Engineer: The target is a bacterial type-4 uracil-DNA glycosylase, a DNA repair enzyme. The site is a patch of helices and neighboring loops.

Target sequence: MAGMELTLPLLQEKLKAWKGCPLHETANPVLGEGNPQAEVMFIGEAPGEQEDKLGRPFVGPAGKFLDELLMSIGLKRADVYISNVVKYRPPANRDPTDDEKAQCMPWLKMEMALIKPKVIVPLGRHALGHFFQKLSITAAHGKPQKLTDDVTVFPIYHPAAALHNGNLREALFEDFRALGLFLETTKKNNELGIKNNELGIKNDEKEVILTS

Starting 68-residue minibinder: SEAEEELERVFEEIANAPRRLTYREVKRLFRENGFSVREVLRITVSSERLFEEFPEIFAELLEDYLFQ

Backbone model:
């Protein structure tokens, strides 16, 4: 690690100069932001109109609702790290293509490597699909999925879904409550220096469906 | 620098390969040309040109180096 100086500010600078995704011709790059030592990293799909305009993730209506959800479990935006799979707004807010997701993937991987989150929260099916291609958001939301011995994926519906479908609003608050309880449990184990394997405790929620 | 130029030639060989190389093959090619993964990461992050041209290879190496 000595001599490696990759930081989030440097990553932001390099993304601004990068032209490997054609969306750079019509949109401003939007890297993630938040606590560089965050335990929890939230990953959405792509920037929208306000995110493109301001150069920040989740600052439009869905982002404001995300702030409300975080607050409901005692977290502020500054306590976590928030990003998207795709770093540029697609024209007219269309879904990003598979090529665009693949082109932006290195940047998301670099963010995860720098932050080293213990919990990753994909917001919606597109972000979930990056980690588990065959796991549906409707089956998996609110339930931890082990990615590695050290990293858990906790899928949640995208906050934008509640803006256009009021039935999902309550599910989002319930999922965030479950996330909050999960984070408290993880925090207590870390404070005691106890890992499940050291006590012979098995993770009863380790039904992980990994995709290639 | 001379190291940067040599490293660039290896990056170009990977990029111009007749088929897509696996990650294991990429690591072996760097090693065969005298570069540890740590050296590749250090030199590439310091080079605006290499980092801009090869973010995919850099990201894979970084992930492997940090999350082994």
């Amino acid at each position: 690690m000595a001599g490696m100086e990759l930081t989030l500010p440097l990553l932001q600078e390099k993304l601004k100069a990068w032209k490997g995704c054609p969306l750079h011709e019509t949109a401003n790059p939007v890297l993630g932001e938040g606590n560089p030592q965050a335990e929890v990293m939230f990953i959405g799909e792509a920037p929208g109109e306000q995110e493109d305009k301001l150069g920040r993730p989740f600052v439009g209506p869905a982002g404001k609702f995300l702030d409300e959800l975080l607050m409901s479990i005692g977290l502020k935006r500054a306590d976590v790290y928030i990003s998207n799979v795709v770093k540029y707004r697609p024209p007219a807010n269309r879904d990003p293509t598979d090529d665009e997701k693949a082109q932006c993937m290195p940047w998301l991987k670099m963010e995860m490597a720098l932050i080293k989150p213990k919990v990753i929260v994909p917001l919606g099916r597109h972000a979930l699909g990056h980690f588990f291609q065959k796991l549906s958001i409707t089956a998996a939301h609110g339930k931890p999925q082990k990615l590695t011995d050290d990293v858990t994926v906790f899928p949640i519906y995208h906050p934008a879904a509640a803006l256009h479908n009021g039935n999902l609003r309550e599910a989002l608050f319930e999922d965030f409550r479950a996330l909050g309880l999960f984070l408290e449990t993880t925090k207590k184990n870390n404070e005691l220096g106890i890992k499940n394997n050291e006590l012979g405790i098995k993770n009863d929620e380790k039904e992980v469906i990994l995709t290639s | 620098s001379e190291a940067e130029e040599e490293l660039e030639r290896v990056f170009e060989e990977i990029a111009n390969a007749p088929r897509r190389l696996t990650y294991r093959e990429v690591k072996r090619l760097f090693r065969e040309n005298g570069f540890s993964v740590r050296e590749v990461l250090r030199i590439t992050v310091s080079s605006e040109r290499l980092f801009e041209e090869f973010p995919e290879i850099f990201a894979e190496l970084l992930e492997d180096y940090l999350f082994q």

Analyst: All structures and binding outcomes here are computed by a model, not measured.

Engineer: Binder Val45 packs against target Leu6 and makes a backbone hydrogen bond to Lys14, while binder Glu60 forms a salt bridge with target Lys109. Which way does affinity move with valine 45 to tyrosine plus glutamate 60 to tyrosine?

Analyst: Downward, in the prediction, with no reliable pose. Crowding or a lost salt bridge could be responsible, but neither mutation is isolated.

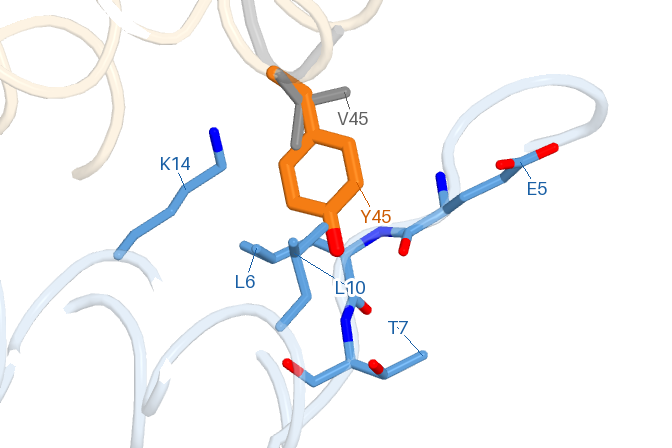
Valine 45 (gray) to tyrosine (orange), overlaid on the earlier pose near target Leu6 and Lys14 (blue). In every panel, a dashed line is a polar contact in that particular model; the discussion ignores those that don't recur across predictions.

Engineer: Glu52, in a binder loop, grazes target Ala17 and Trp18. Is binding preserved, improved or reduced following glutamate 52 to glutamine?

Analyst: Predicted binding is greatly improved, making this the best design so far. Gln52 packs against both residues and hydrogen-bonds to the target backbone at Lys14 and Trp18. The pose shifts, and binder Arg38 leaves target Met1. The amide probably helps because, unlike glutamate, it can donate hydrogen bonds.

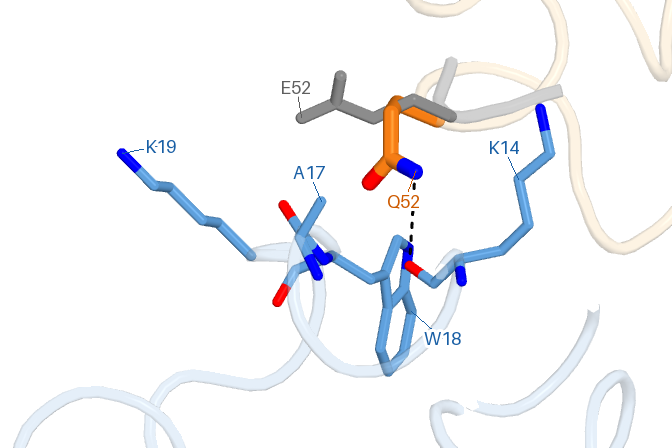
Glutamate 52 to glutamine, beside target Lys14, Ala17 and Trp18.

Engineer: Binder Ala59 rests against target Pro106 and Met110. Is alanine 59 to isoleucine better, worse or a tie?

Analyst: Far worse, by prediction. No dependable pose emerges, perhaps because the branched side chain lacks room.

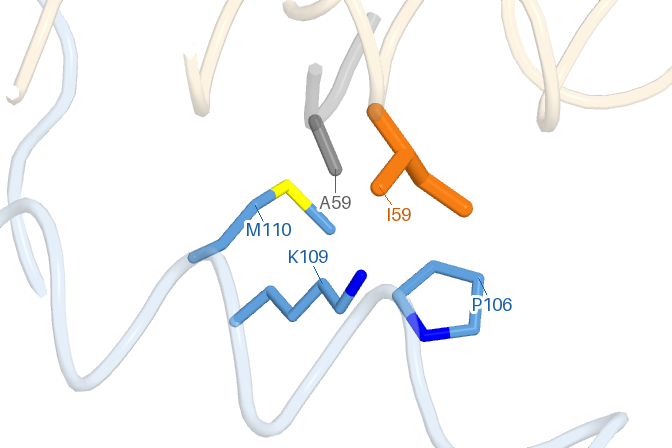
Alanine 59 to isoleucine, near target Pro106 and Met110.

Engineer: Binder Leu62 contacts target Met110 and Ala113. Should we expect improvement from leucine 62 to threonine?

Analyst: No, expect a steep decline. In a shifted pose, Thr62 meets target Leu6 instead, and binder Ala59 loses target Met110. Threonine seems too short and polar for this hydrophobic patch.

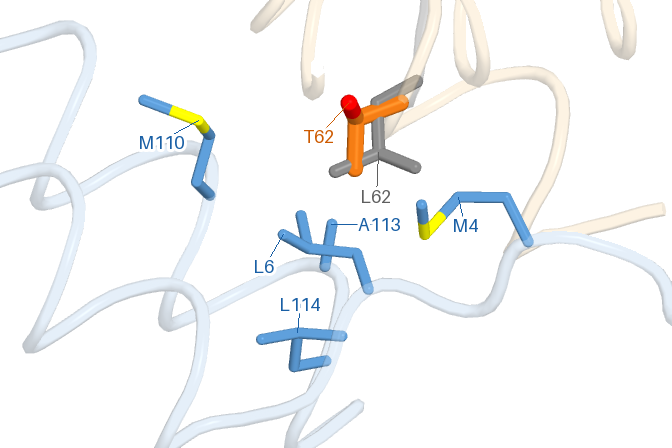
Leucine 62 to threonine, among target Leu6, Met110 and Ala113.

Engineer: Binder Glu63 only brushes target Lys109 and Ala113. Would glutamate 63 to tyrosine loosen the grip?

Analyst: No, the modelled grip tightens, and this becomes the best design so far. Tyr63 lies against target Lys109, Met112 and Ala113, probably burying more nonpolar surface. As the pose shifts, binder Glu48 gains a salt bridge to target Lys14, and binder Glu60 packs against target Lys109.

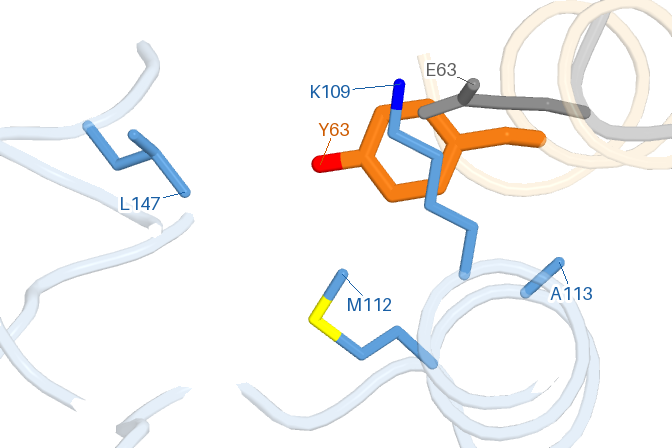
Glutamate 63 to tyrosine, beside target Lys109, Met112 and Ala113.

Engineer: Binder Gln52 hydrogen-bonds to the target backbone at Lys14 and Trp18. Where does affinity go with glutamine 52 to phenylalanine?

Analyst: Sharply downward, the model predicts, and the pose is uncertain. The bulky ring cannot make those bonds, which likely contributes.

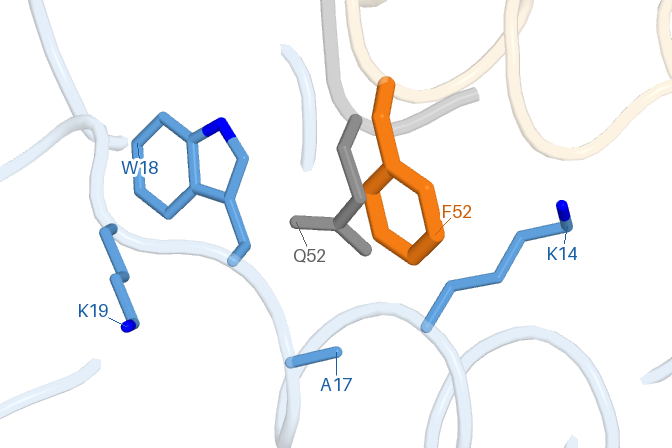
Glutamine 52 to phenylalanine, near target Lys14 and Trp18.

Engineer: Binder Tyr63 covers target Lys109, Met112 and Ala113. Does tyrosine 63 to phenylalanine preserve, improve or reduce binding?

Analyst: Predicted binding is preserved. Phe63 touches target Lys109, Met112 and Leu210, suggesting that the ring matters more than the hydroxyl. Tyrosine stays.

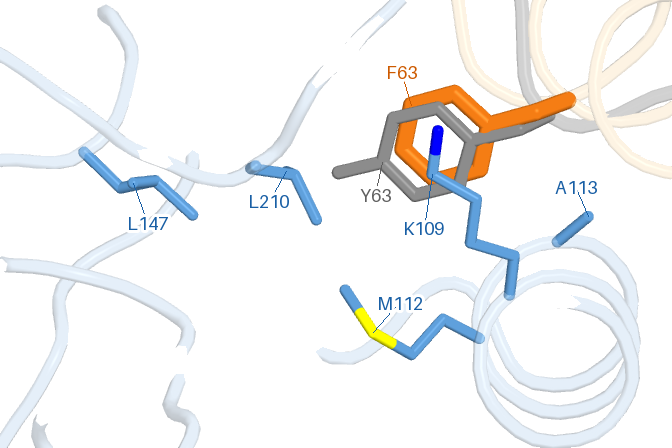
Tyrosine 63 to phenylalanine, with target Lys109, Met112 and Leu210.

Engineer: Binder Glu56 contacts target Pro106 and Thr211, hydrogen-bonding to the latter. Better, worse or tie for glutamate 56 to serine?

Analyst: A computed tie, so glutamate remains. Ser56 scarcely reaches target Pro106, implying that the old contacts contribute little.

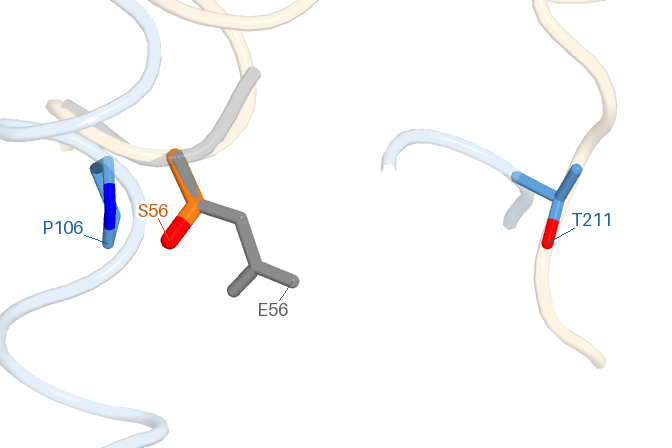
Glutamate 56 to serine, near target Pro106 and Thr211.

Engineer: Back at binder Ala59, against target Pro106 and Met110, should alanine 59 to phenylalanine improve the design?

Analyst: No, expect a large decline, with no trustworthy pose. As with isoleucine, the helices probably sit too close for the added bulk.

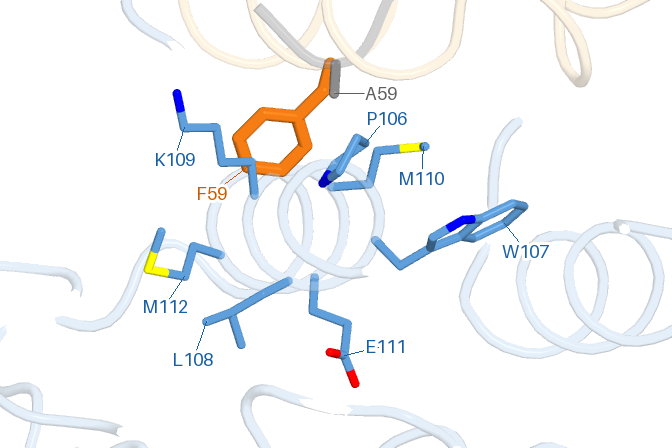
Alanine 59 to phenylalanine, overlaid on the earlier pose near target Pro106 and Met110.

Engineer: Binder Leu62 still sits against target Met110 and Ala113. Would leucine 62 to isoleucine cost any grip?

Analyst: Yes, the predicted grip loosens. Ile62 keeps target Ala113 but trades Met110 for Met4. Both isoleucine and threonine branch next to the backbone, so shape may matter alongside hydrophobicity.

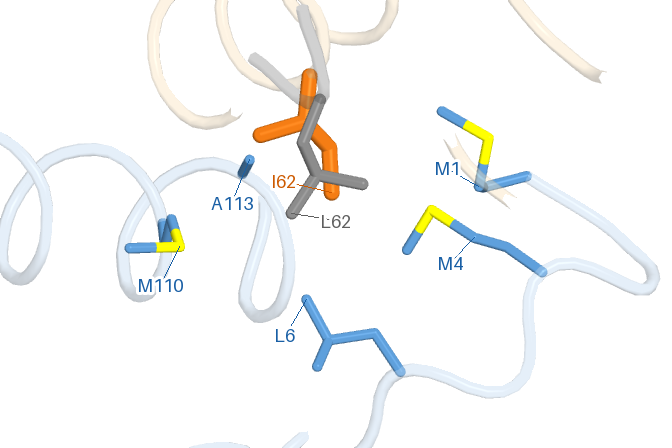
Leucine 62 to isoleucine, among target Met4, Met110 and Ala113.

Engineer: In the binder loop, Phe51 nestles against target Lys14, Trp107 and Met110. Which way does phenylalanine 51 to serine move affinity?

Analyst: Far downward, as computed. Ser51 touches and hydrogen-bonds to target Lys14, which apparently cannot replace packing against Trp107 and Met110. The pose shifts, costing binder Glu48 its salt bridge and binder Glu60 its packing against target Lys109.

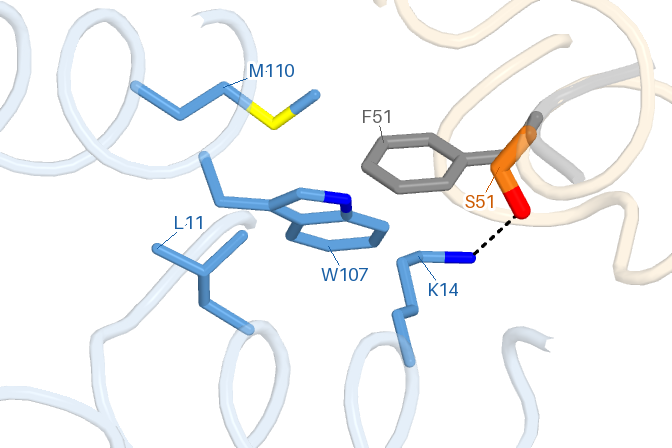
Phenylalanine 51 to serine, beside target Lys14, Trp107 and Met110.

Engineer: Binder Gln52 bonds to the target backbone and contacts Ala17 and Trp18. Binder Glu60 pairs with target Lys109 and packs against it and Ile209. How does binding fare with glutamine 52 to glycine plus glutamate 60 to aspartate?

Analyst: Predicted binding is reduced. Gly52 only skims target Trp18, Asp60 retains just the salt bridge, and the shifted pose separates binder Glu48 from target Lys14. Losing the amide plausibly hurts, though the two effects cannot be separated.

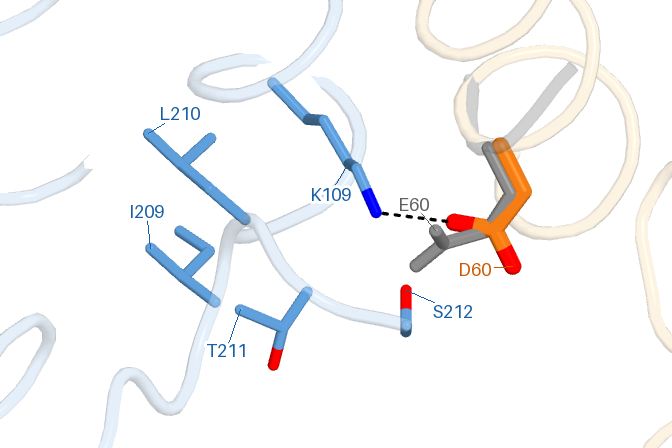
Glutamate 60 to aspartate, near target Lys109 and Ile209.

Engineer: Binder Phe51 contacts target Lys14, Trp107 and Met110, and binder Phe67 contacts target Ala113 and Lys116. Is phenylalanine 51 to leucine plus phenylalanine 67 to arginine better, worse or a tie?

Analyst: Better, by prediction, and both carry forward. Leu51 keeps all three partners, while Arg67 has no lasting contact. Binder Gln52 and Leu66 gain backbone hydrogen bonds to target Trp18 and Lys116, respectively, and binder Pro55 meets target Pro106, though binder Glu48 loses its salt bridge. The binder may seat more snugly, but neither mutation can take sole credit.

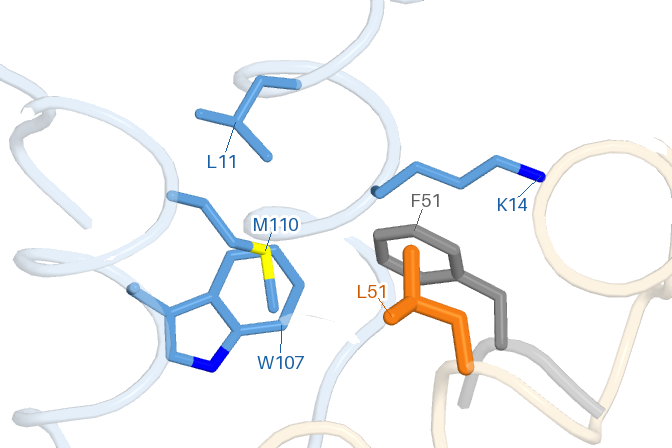
Phenylalanine 51 to leucine, with target Lys14, Trp107 and Met110.

Engineer: Arg24, in the binder's second helix, has no stable target contact. Should we expect a gain from arginine 24 to lysine?

Analyst: No, expect no meaningful change, so arginine stays. Lys24 also lacks a partner, which probably explains the tie. Elsewhere, binder Leu66 gains target Met1, and binder Glu60 loses target Leu210.

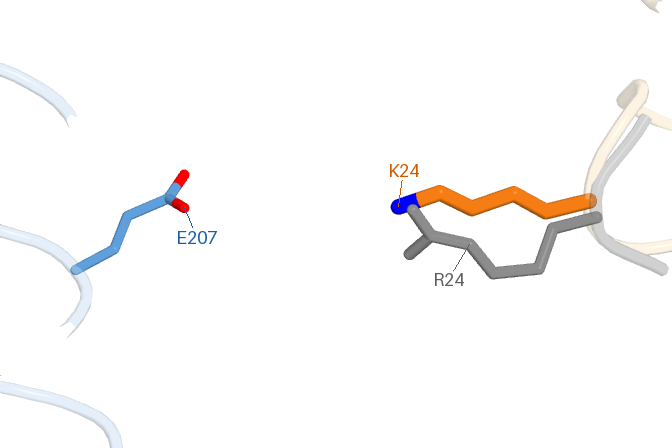
Arginine 24 to lysine, shown with target Glu207.

Engineer: Pro55, in the binder's fourth helix, touches target Trp18 and Pro106. Would proline 55 to aspartate weaken the grip?

Analyst: Yes, the modelled grip loosens greatly, leaving no convincing pose. A charge between those rings is probably costly, and proline's rigidity may also matter.

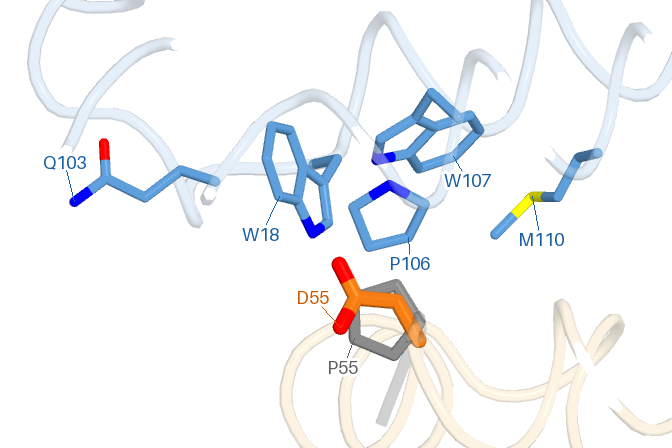
Proline 55 to aspartate, near target Trp18 and Pro106.

Engineer: Tyr23, in the binder's second helix, makes no persistent target contact. Where does affinity move with tyrosine 23 to phenylalanine?

Analyst: Predicted affinity stays put, likely because Phe23 is equally unengaged. Binder Arg38 gains a hydrogen bond to the target backbone at Ala2, binder Tyr65 meets target Met1, and binder Glu60 loses target Leu210.

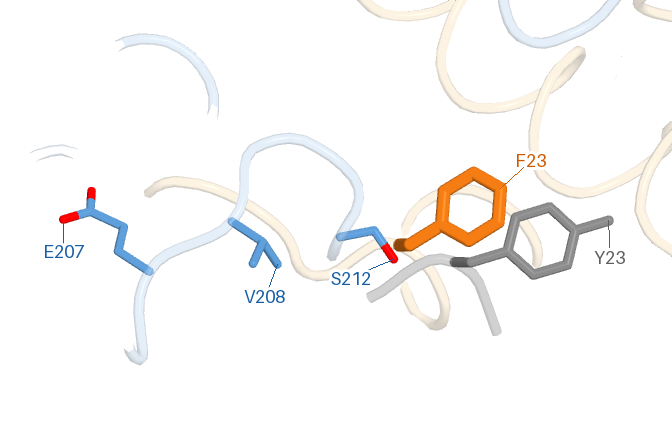
Tyrosine 23 to phenylalanine, shown with target Glu207, Val208 and Ser212.

Engineer: Which design ranks highest overall?

Analyst: The one combining phenylalanine 51 to leucine, glutamate 52 to glutamine, glutamate 63 to tyrosine and phenylalanine 67 to arginine. It is predicted to bind far better than the start, with a confidently modelled interface.

Its sequence: SEAEEELERVFEEIANAPRRLTYREVKRLFRENGFSVREVLRITVSSERLLQEFPEIFAELLYDYLRQ

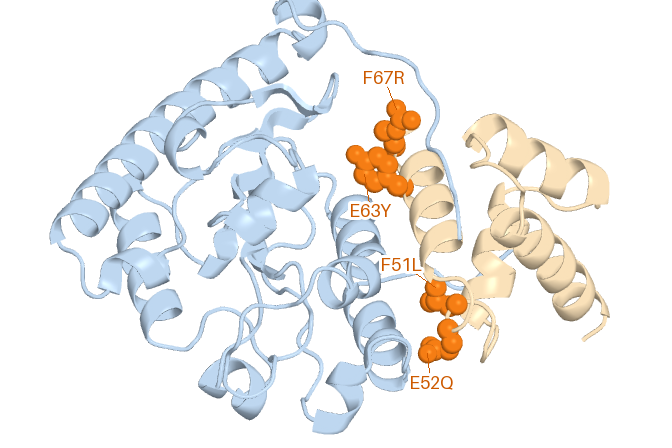
The final complex, with the target pale blue, the binder pale orange and the mutated side chains as orange spheres.

Engineer: What does this target want from a binder?

Analyst: The predictions favor an interface carried by the binder's fourth helix and the loop before it. In the loop, they favor a sizable hydrophobic residue at 51, against target Trp107 and Met110, and glutamine at 52 to hydrogen-bond to the target backbone. Along the helix, they favor proline at 55, small alanine at 59, leucine at 62 and an aromatic ring at 63. Binder positions 23, 24 and 56 tolerate the mutations tried. The things to avoid are a small polar residue at 51, loss of the amide at 52, negative charge at 55, bulk at 59 and branching next to the backbone at 62.